The starting design is an antibody Fv whose heavy chain (HC) and light chain (LC) sit against a mostly helical face of a RidA family protein from Chloroflexota.

Starting design: VH: QVQLVQSGAEVKKPGASVKVSCKAFGYTSTHYDMHWVRQAPGQGLEWVGWIFQPLDIINYAQKFQGRVTMTRDTSISTAYMELSRLRSDDTAVYYCARGDFLEPEKEIWGQGTMVTVSS VL: DIQMTQSPSSVSASVGDRVTIACRASESIDFTVNWYQQRPGKAPQLLIYAASNLGSGVPSRFSGSGSGTDFTLTINSLQPEDFATYYCQQNGYGTATFGGGTKLEIK

Target: MVRGAAGSRKRQTLPRGGEGDGDALINVAGQVPLDPNGNLVGENDITKQTQFVFEQISTILKAAGGSLSDVVKANIYVTDMSQYAKVAEVRNRYFAVNPPGTTFVEVSKLVKEGFMVEIEVQAAVQL

Modelled complex:
Amino acid sequence: MVRGAAGSRKRQTLPRGGEGDGDALINVAGQVPLDPNGNLVGENDITKQTQFVFEQISTILKAAGGSLSDVVKANIYVTDMSQYAKVAEVRNRYFAVNPPGTTFVEVSKLVKEGFMVEIEVQAAVQL
Amino acid sequence: QVQLVQSGAEVKKPGASVKVSCKAFGYTSTHYDMHWVRQAPGQGLEWVGWIFQPLDIINYAQKFQGRVTMTRDTSISTAYMELSRLRSDDTAVYYCARGDFLEPEKEIWGQGTMVTVSS
Amino acid sequence: DIQMTQSPSSVSASVGDRVTIACRASESIDFTVNWYQQRPGKAPQLLIYAASNLGSGVPSRFSGSGSGTDFTLTINSLQPEDFATYYCQQNGYGTATFGGGTKLEIK
């Protein structure tokens, strides 16, 4: 379910008529399993890394007046697709309310050694 | 050793409410989900609802929406399921089940609570 | 609103046999299927999660497979303790639906 305009129109300061009127589009940059001190969370444990990343996204969305139930699209990048089931078990719980469209992609590397997962989301938050 | 202990059997009249408790022993994780599942005598399993602890999300099966309330008291590691406006077809064994979603291979079930609804 | 159709409703088999139980989802789903074993008078126990992964302490004679709409539980070389009722469960999106169950009886 998608509630609002796509991508590059992520914030509007004026009301618009029609679908998405009164919603804010929020793009959350790719989140990685790094704590506030710059340390990797969940070394060699994609399940813990995924859980931590979802908690970060939840916190960001709450600060913007939304929640994970407002997410309409998620892109999930992993370094090892054979671990898909572990990531999916965490994702299904965090996205239990109004699950978004999700894309899974295997990539050769993420920005820092030890990162096994990165997640970016787009949310439509009713203000 | 991890286990879930549920409250004892209940006999209720139609129109009453019942509140079943499920106390967890031996847990150290805060990353869990809790399910409530019932089984009428001689019948299959029926999902009632679910609590996802990390986000305080509670979902009920559509069949029970408006009649069921799931709560918890984390200070005593206890979850509750309350079903109101009972009718005879609510007669069932009610189970709680708890998984640590960081260890999805592990899922623990309570012993079940028989709720009998009769005039 | 996903329905899980489980077949057969019962099966008779002997110790040592191989048994396959099927579960079909009313719409295509990912890997979000669990399998449970229930002995009479006991709570269910997790056998398989995410279609194909063994639960903790589950013997390797149990296996699960499938994706999309068709899922199977296979028991190789049945043991006396395997005679029980088996349920599949779809568990995506924070909701769940059980199949109707398959009673596995000793022949």

All structures and outcomes here are computed predictions, and real binding may differ. Numbering is sequential along each chain, and residues without an HC or LC label belong to the target.

HC D33 forms a salt bridge with target R93, which HC W50, HC F52 and HC F101 surround. HC L55 rests against Y94, while HC H31 and HC L102 reach Q51. LC D30 pairs with R91, LC F31 meets Y84, and LC Y93 lies against P99. Each candidate is made from the incumbent, the best design so far, and compared with it.

What does the mutation LC A96Y do?

Result: The candidate far outperforms the start in silico and becomes the incumbent. The alanine has no lasting target contact, and the tyrosine only grazes R93. Elsewhere, LC A50 gains contact with A85 and E89, and LC N91 gains a backbone hydrogen bond to N92, while HC H31 loses its bond to Q51. The larger ring may therefore act indirectly, by adjusting how the LC sits.

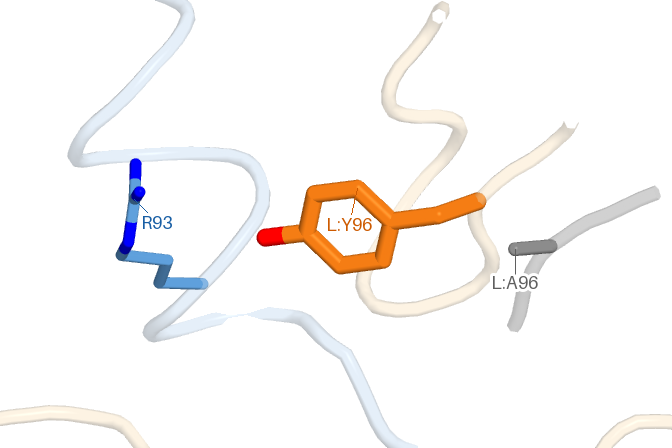
LC A96Y near target R93, with the old side chain gray, the new one orange and the target's residues blue. Here and below, any dashes link polar atoms that lie close in one sampled model; a bond that most other predictions lack is treated as absent in the text.

How do HC L55D and LC Y96A fare together?

Result: Binding is predicted to be much weaker. No reliable pose emerges, so the new contacts are unknown. The pair removes the helpful tyrosine and puts a charge where leucine covered Y94, and either change could contribute.

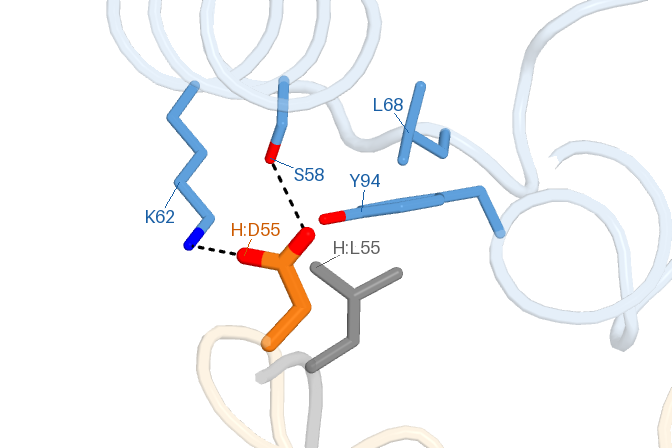
HC L55D with target S58, K62, L68 and Y94.

What follows from HC F52Y alone?

Result: This candidate is far inferior by the score. The phenylalanine lies against R93 and Y94, but the tyrosine variant cannot be placed with confidence. Only a hydroxyl is added, which suggests a snug site with no room or partner for it.

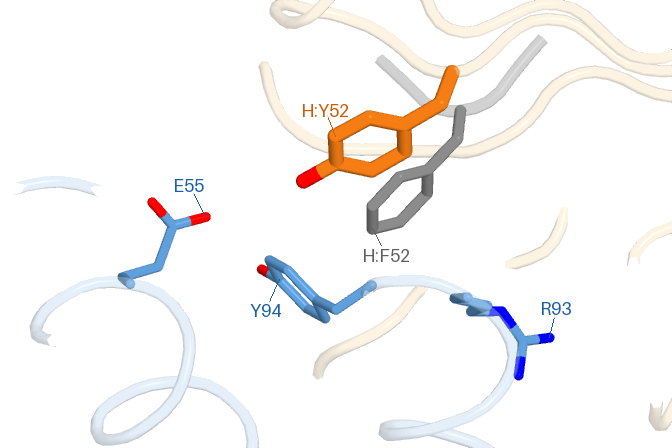
HC F52Y laid onto the earlier design's pose, with target E55, R93 and Y94.

How does HC F101I with LC T32V compare?

Result: It is predicted to bind more tightly, and both mutations carry forward. HC I101 keeps the ring's contacts with Q51, R93 and Y94. LC V32 retains A88 and E89 and adds A85. Trading a hydroxyl for a methyl plausibly suits this alanine-rich stretch, though neither mutation is tested alone.

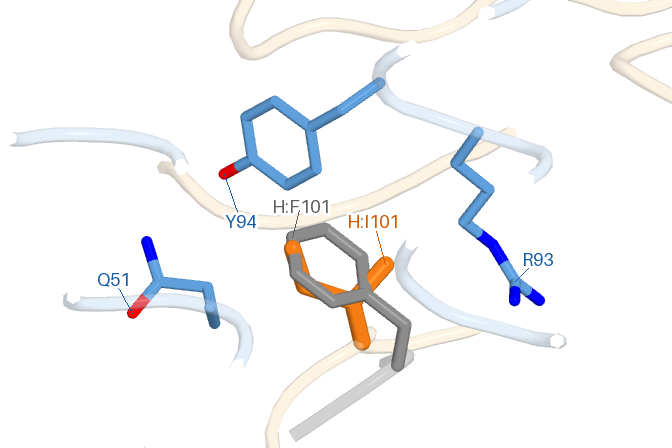
HC F101I with target Q51, R93 and Y94.

What happens with LC F31L, LC N34S and LC Y49H?

Result: The trio outperforms the incumbent in silico and replaces it. LC L31 and LC S34 give up faint contacts with N92 and E89, respectively. In the framework, LC H49 hydrogen bonds to E89, where tyrosine only skimmed K86 and E89. A polar partner for that carboxylate may help, but other contacts shift too: HC P104 gains E89, HC I101 trades R93 and Y94 for V90, and LC V32 leaves A85.

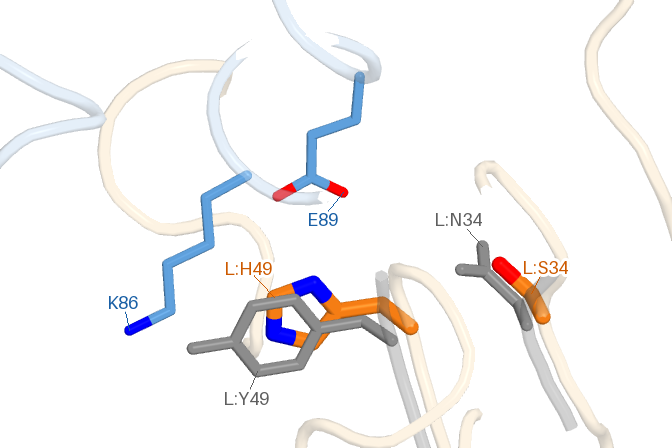
LC Y49H and LC N34S with target K86 and E89.

What comes of combining HC F52I, LC N91K and LC Y93G?

Result: The combination underperforms by a wide margin in silico. In the incumbent, LC Y93 hydrogen bonds to R91 and nestles against R91, N92, F95 and P99. Glycine keeps none of this. HC I52 holds R93 but loses Y94, while LC K91 preserves the backbone bond to N92. The loss of two aromatic surfaces is a likely cause.

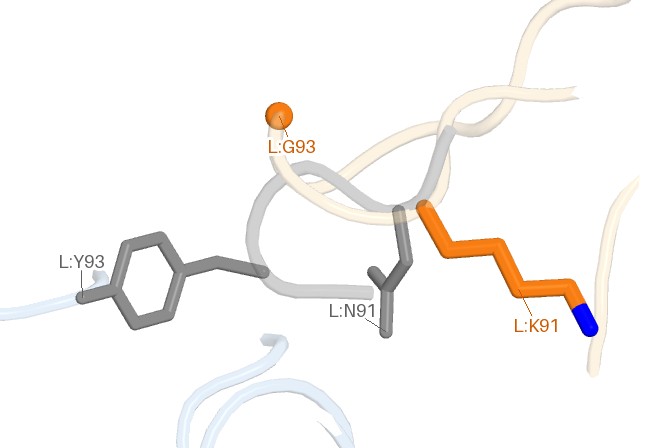
LC Y93G and LC N91K, with the old binder laid onto the new pose and no target residue close enough to draw.

Where do HC I101L, LC N53T and LC Y93R leave the design?

Result: Much weaker binding is predicted. HC L101 contacts Q51, R93 and Y94 instead of Q51 and V90, and LC T53 brushes K86 as asparagine did. LC R93 manages only a glancing contact with A96. New hydrogen bonds to Y84 and E89 elsewhere apparently cannot make up for the tyrosine's broad footprint.

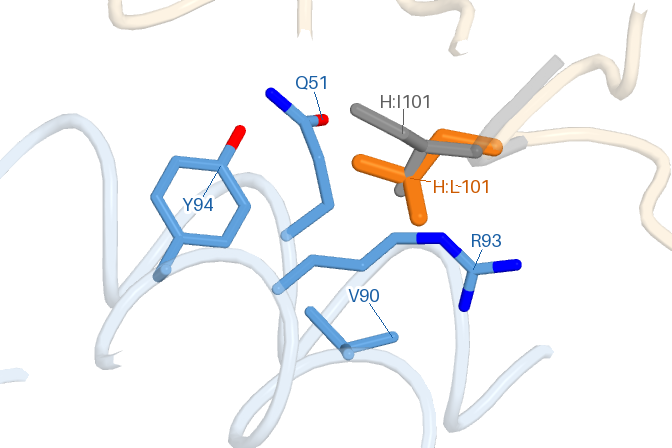
HC I101L with target Q51, V90, R93 and Y94.

What is the effect of HC L102R?

Result: The candidate is about level by the score, so the incumbent stays. Leucine touches K48 and Q51, whereas arginine keeps only Q51, and HC I101 regains R93. The contact with K48 seems to matter little.

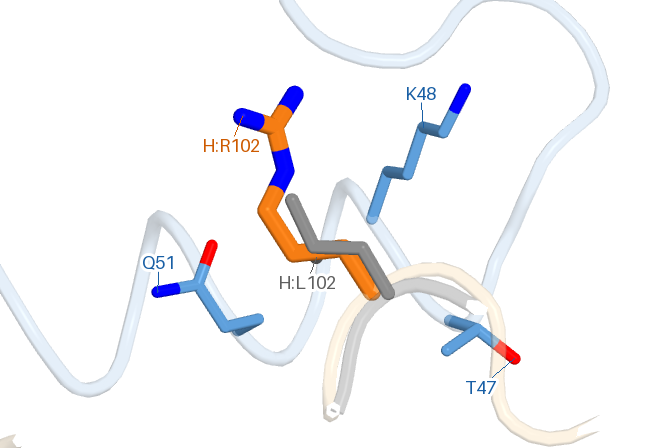
HC L102R with target T47, K48 and Q51.

How does a candidate with HC W50Q, HC L55I and LC Y93K perform?

Result: By the score, it is far inferior. HC Q50 loses the tryptophan's hold on R93 and scarcely reaches A96. HC I55 keeps Y94 but drops L68, and LC K93 retains just a trace of contact with P99. All three reduce packing, so the loss cannot be assigned to one.

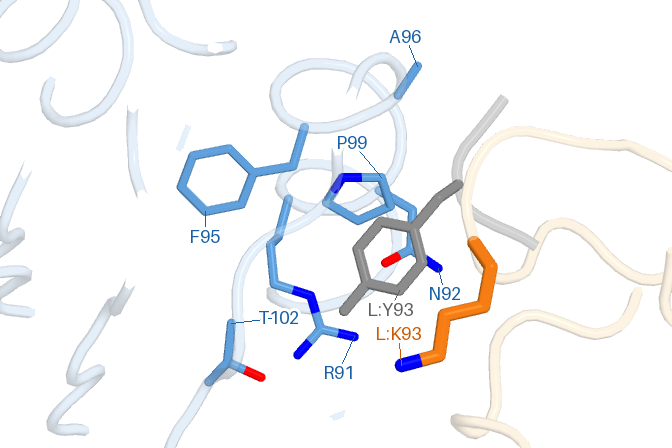
LC Y93K with target R91, N92, F95, A96, P99 and T102.

What about HC D33S, HC L55G and LC Y96R?

Result: This set heavily underperforms the incumbent in silico. HC S33 cannot form the salt bridge to R93, HC G55 loses L68 and Y94, and LC R96 brings a positive charge close to R93. Replacing attraction with repulsion while shedding hydrophobic contact probably outweighs a new hydrogen bond from HC H31 to E55.

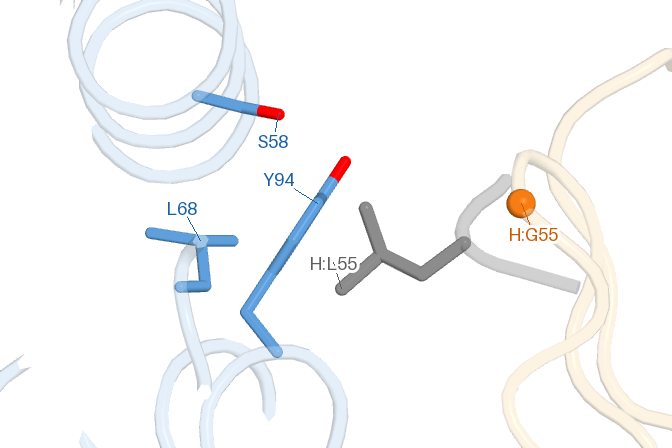
HC L55G with target S58, L68 and Y94.

How does pairing LC H49Y with LC Y93G turn out?

Result: The pair is predicted to bind more weakly. LC Y49 loses the hydrogen bond to E89, and LC G93 exchanges the tyrosine's contacts for a light touch on A96. The drop is smaller than in the earlier candidate carrying LC Y93G, hinting that HC F52I or LC N91K adds a cost there.

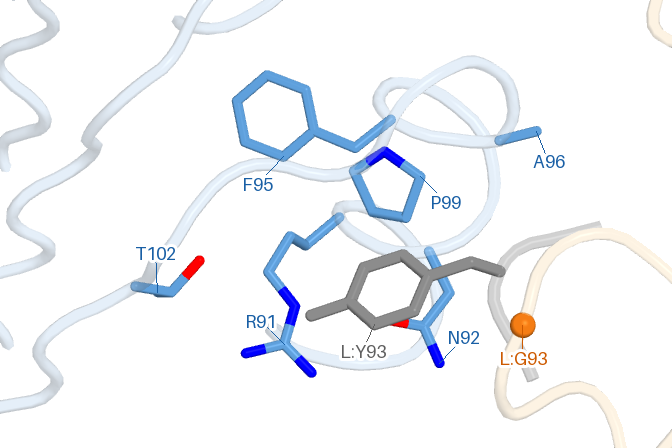
LC Y93G with target R91, N92, F95, A96, P99 and T102.

What does HC D33K do by itself?

Result: It is far inferior to the incumbent by the score. The modelled pose is too uncertain to read, but lysine cannot replace aspartate's salt bridge and would be expected to repel R93.

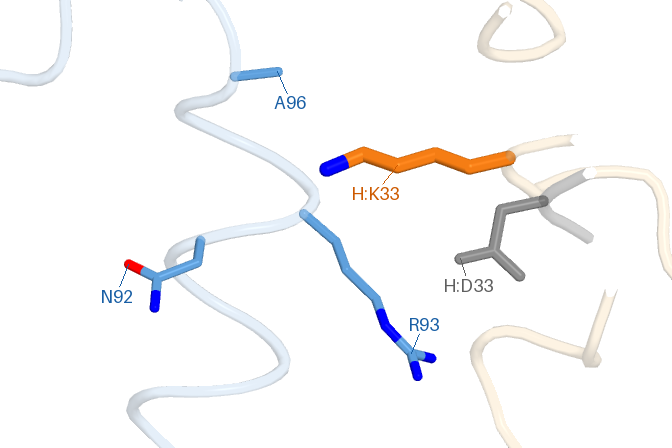
HC D33K with target N92, R93 and A96.

How does HC L102N compare?

Result: Predicted binding is essentially unchanged, and the mutation is not kept. Asparagine preserves contact with K48 and Q51 and adds a hydrogen bond to Q51. That bond may merely replace one with water.

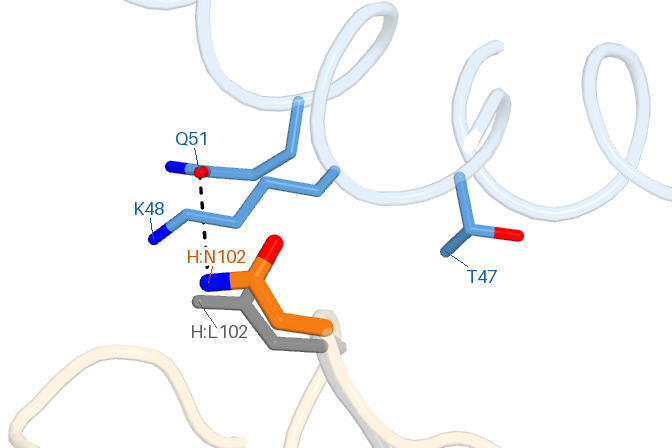
HC L102N with target T47, K48 and Q51.

What happens with LC L31I?

Result: It roughly matches the incumbent in silico and does not replace it. Leucine has no consistent target contact and isoleucine only skims N92, as fits a position at the rim of the interface.

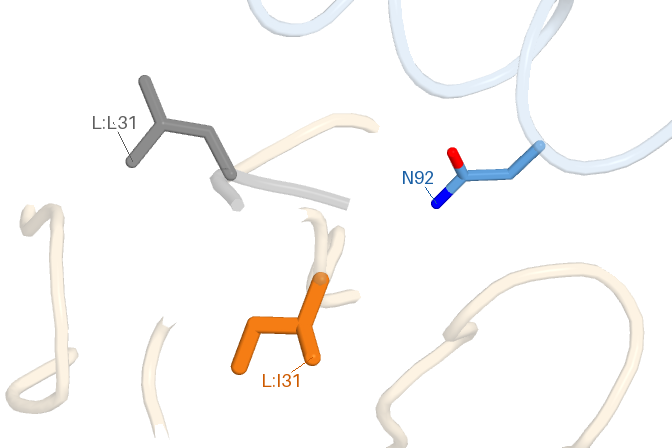
LC L31I near target N92, with the old binder laid onto the new pose.

The best design overall carries HC F101I, LC F31L, LC T32V, LC N34S, LC Y49H and LC A96Y. It is predicted to bind far more tightly than the start, with a confidently modelled interface.

Its sequence: VH: QVQLVQSGAEVKKPGASVKVSCKAFGYTSTHYDMHWVRQAPGQGLEWVGWIFQPLDIINYAQKFQGRVTMTRDTSISTAYMELSRLRSDDTAVYYCARGDILEPEKEIWGQGTMVTVSS VL: DIQMTQSPSSVSASVGDRVTIACRASESIDLVVSWYQQRPGKAPQLLIHAASNLGSGVPSRFSGSGSGTDFTLTINSLQPEDFATYYCQQNGYGTYTFGGGTKLEIK

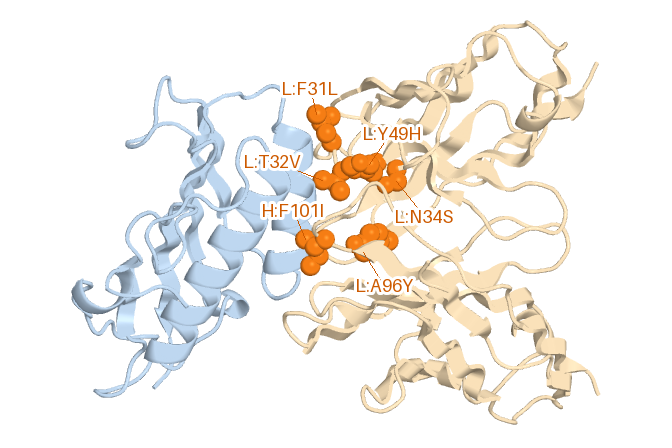
The whole final complex, with the target pale blue, the binder pale orange and the side chains that differ from the start as orange spheres.

The predictions favor a binder that meets target R93 with an acid at HC 33 and covers R93 and Y94 with nonpolar side chains: HC W50, HC F52 and HC L55. They favor tyrosine at LC 93, spanning R91, N92, F95 and P99, although it is only ever replaced alongside other mutations. Tyrosine at LC 96 has direct support from a single mutation, despite its slight contact. Isoleucine at HC 101, valine at LC 32 and a histidine at LC 49 that bonds to E89 are supported only as members of groups.

HC 102 and LC 31 tolerate the alternatives tried against the best design. The changes to avoid, by these predictions, are a positive charge facing target R93, a hydroxyl on the ring of HC F52, and combinations that strip aromatic or leucine packing from the target's stretch between R91 and P99.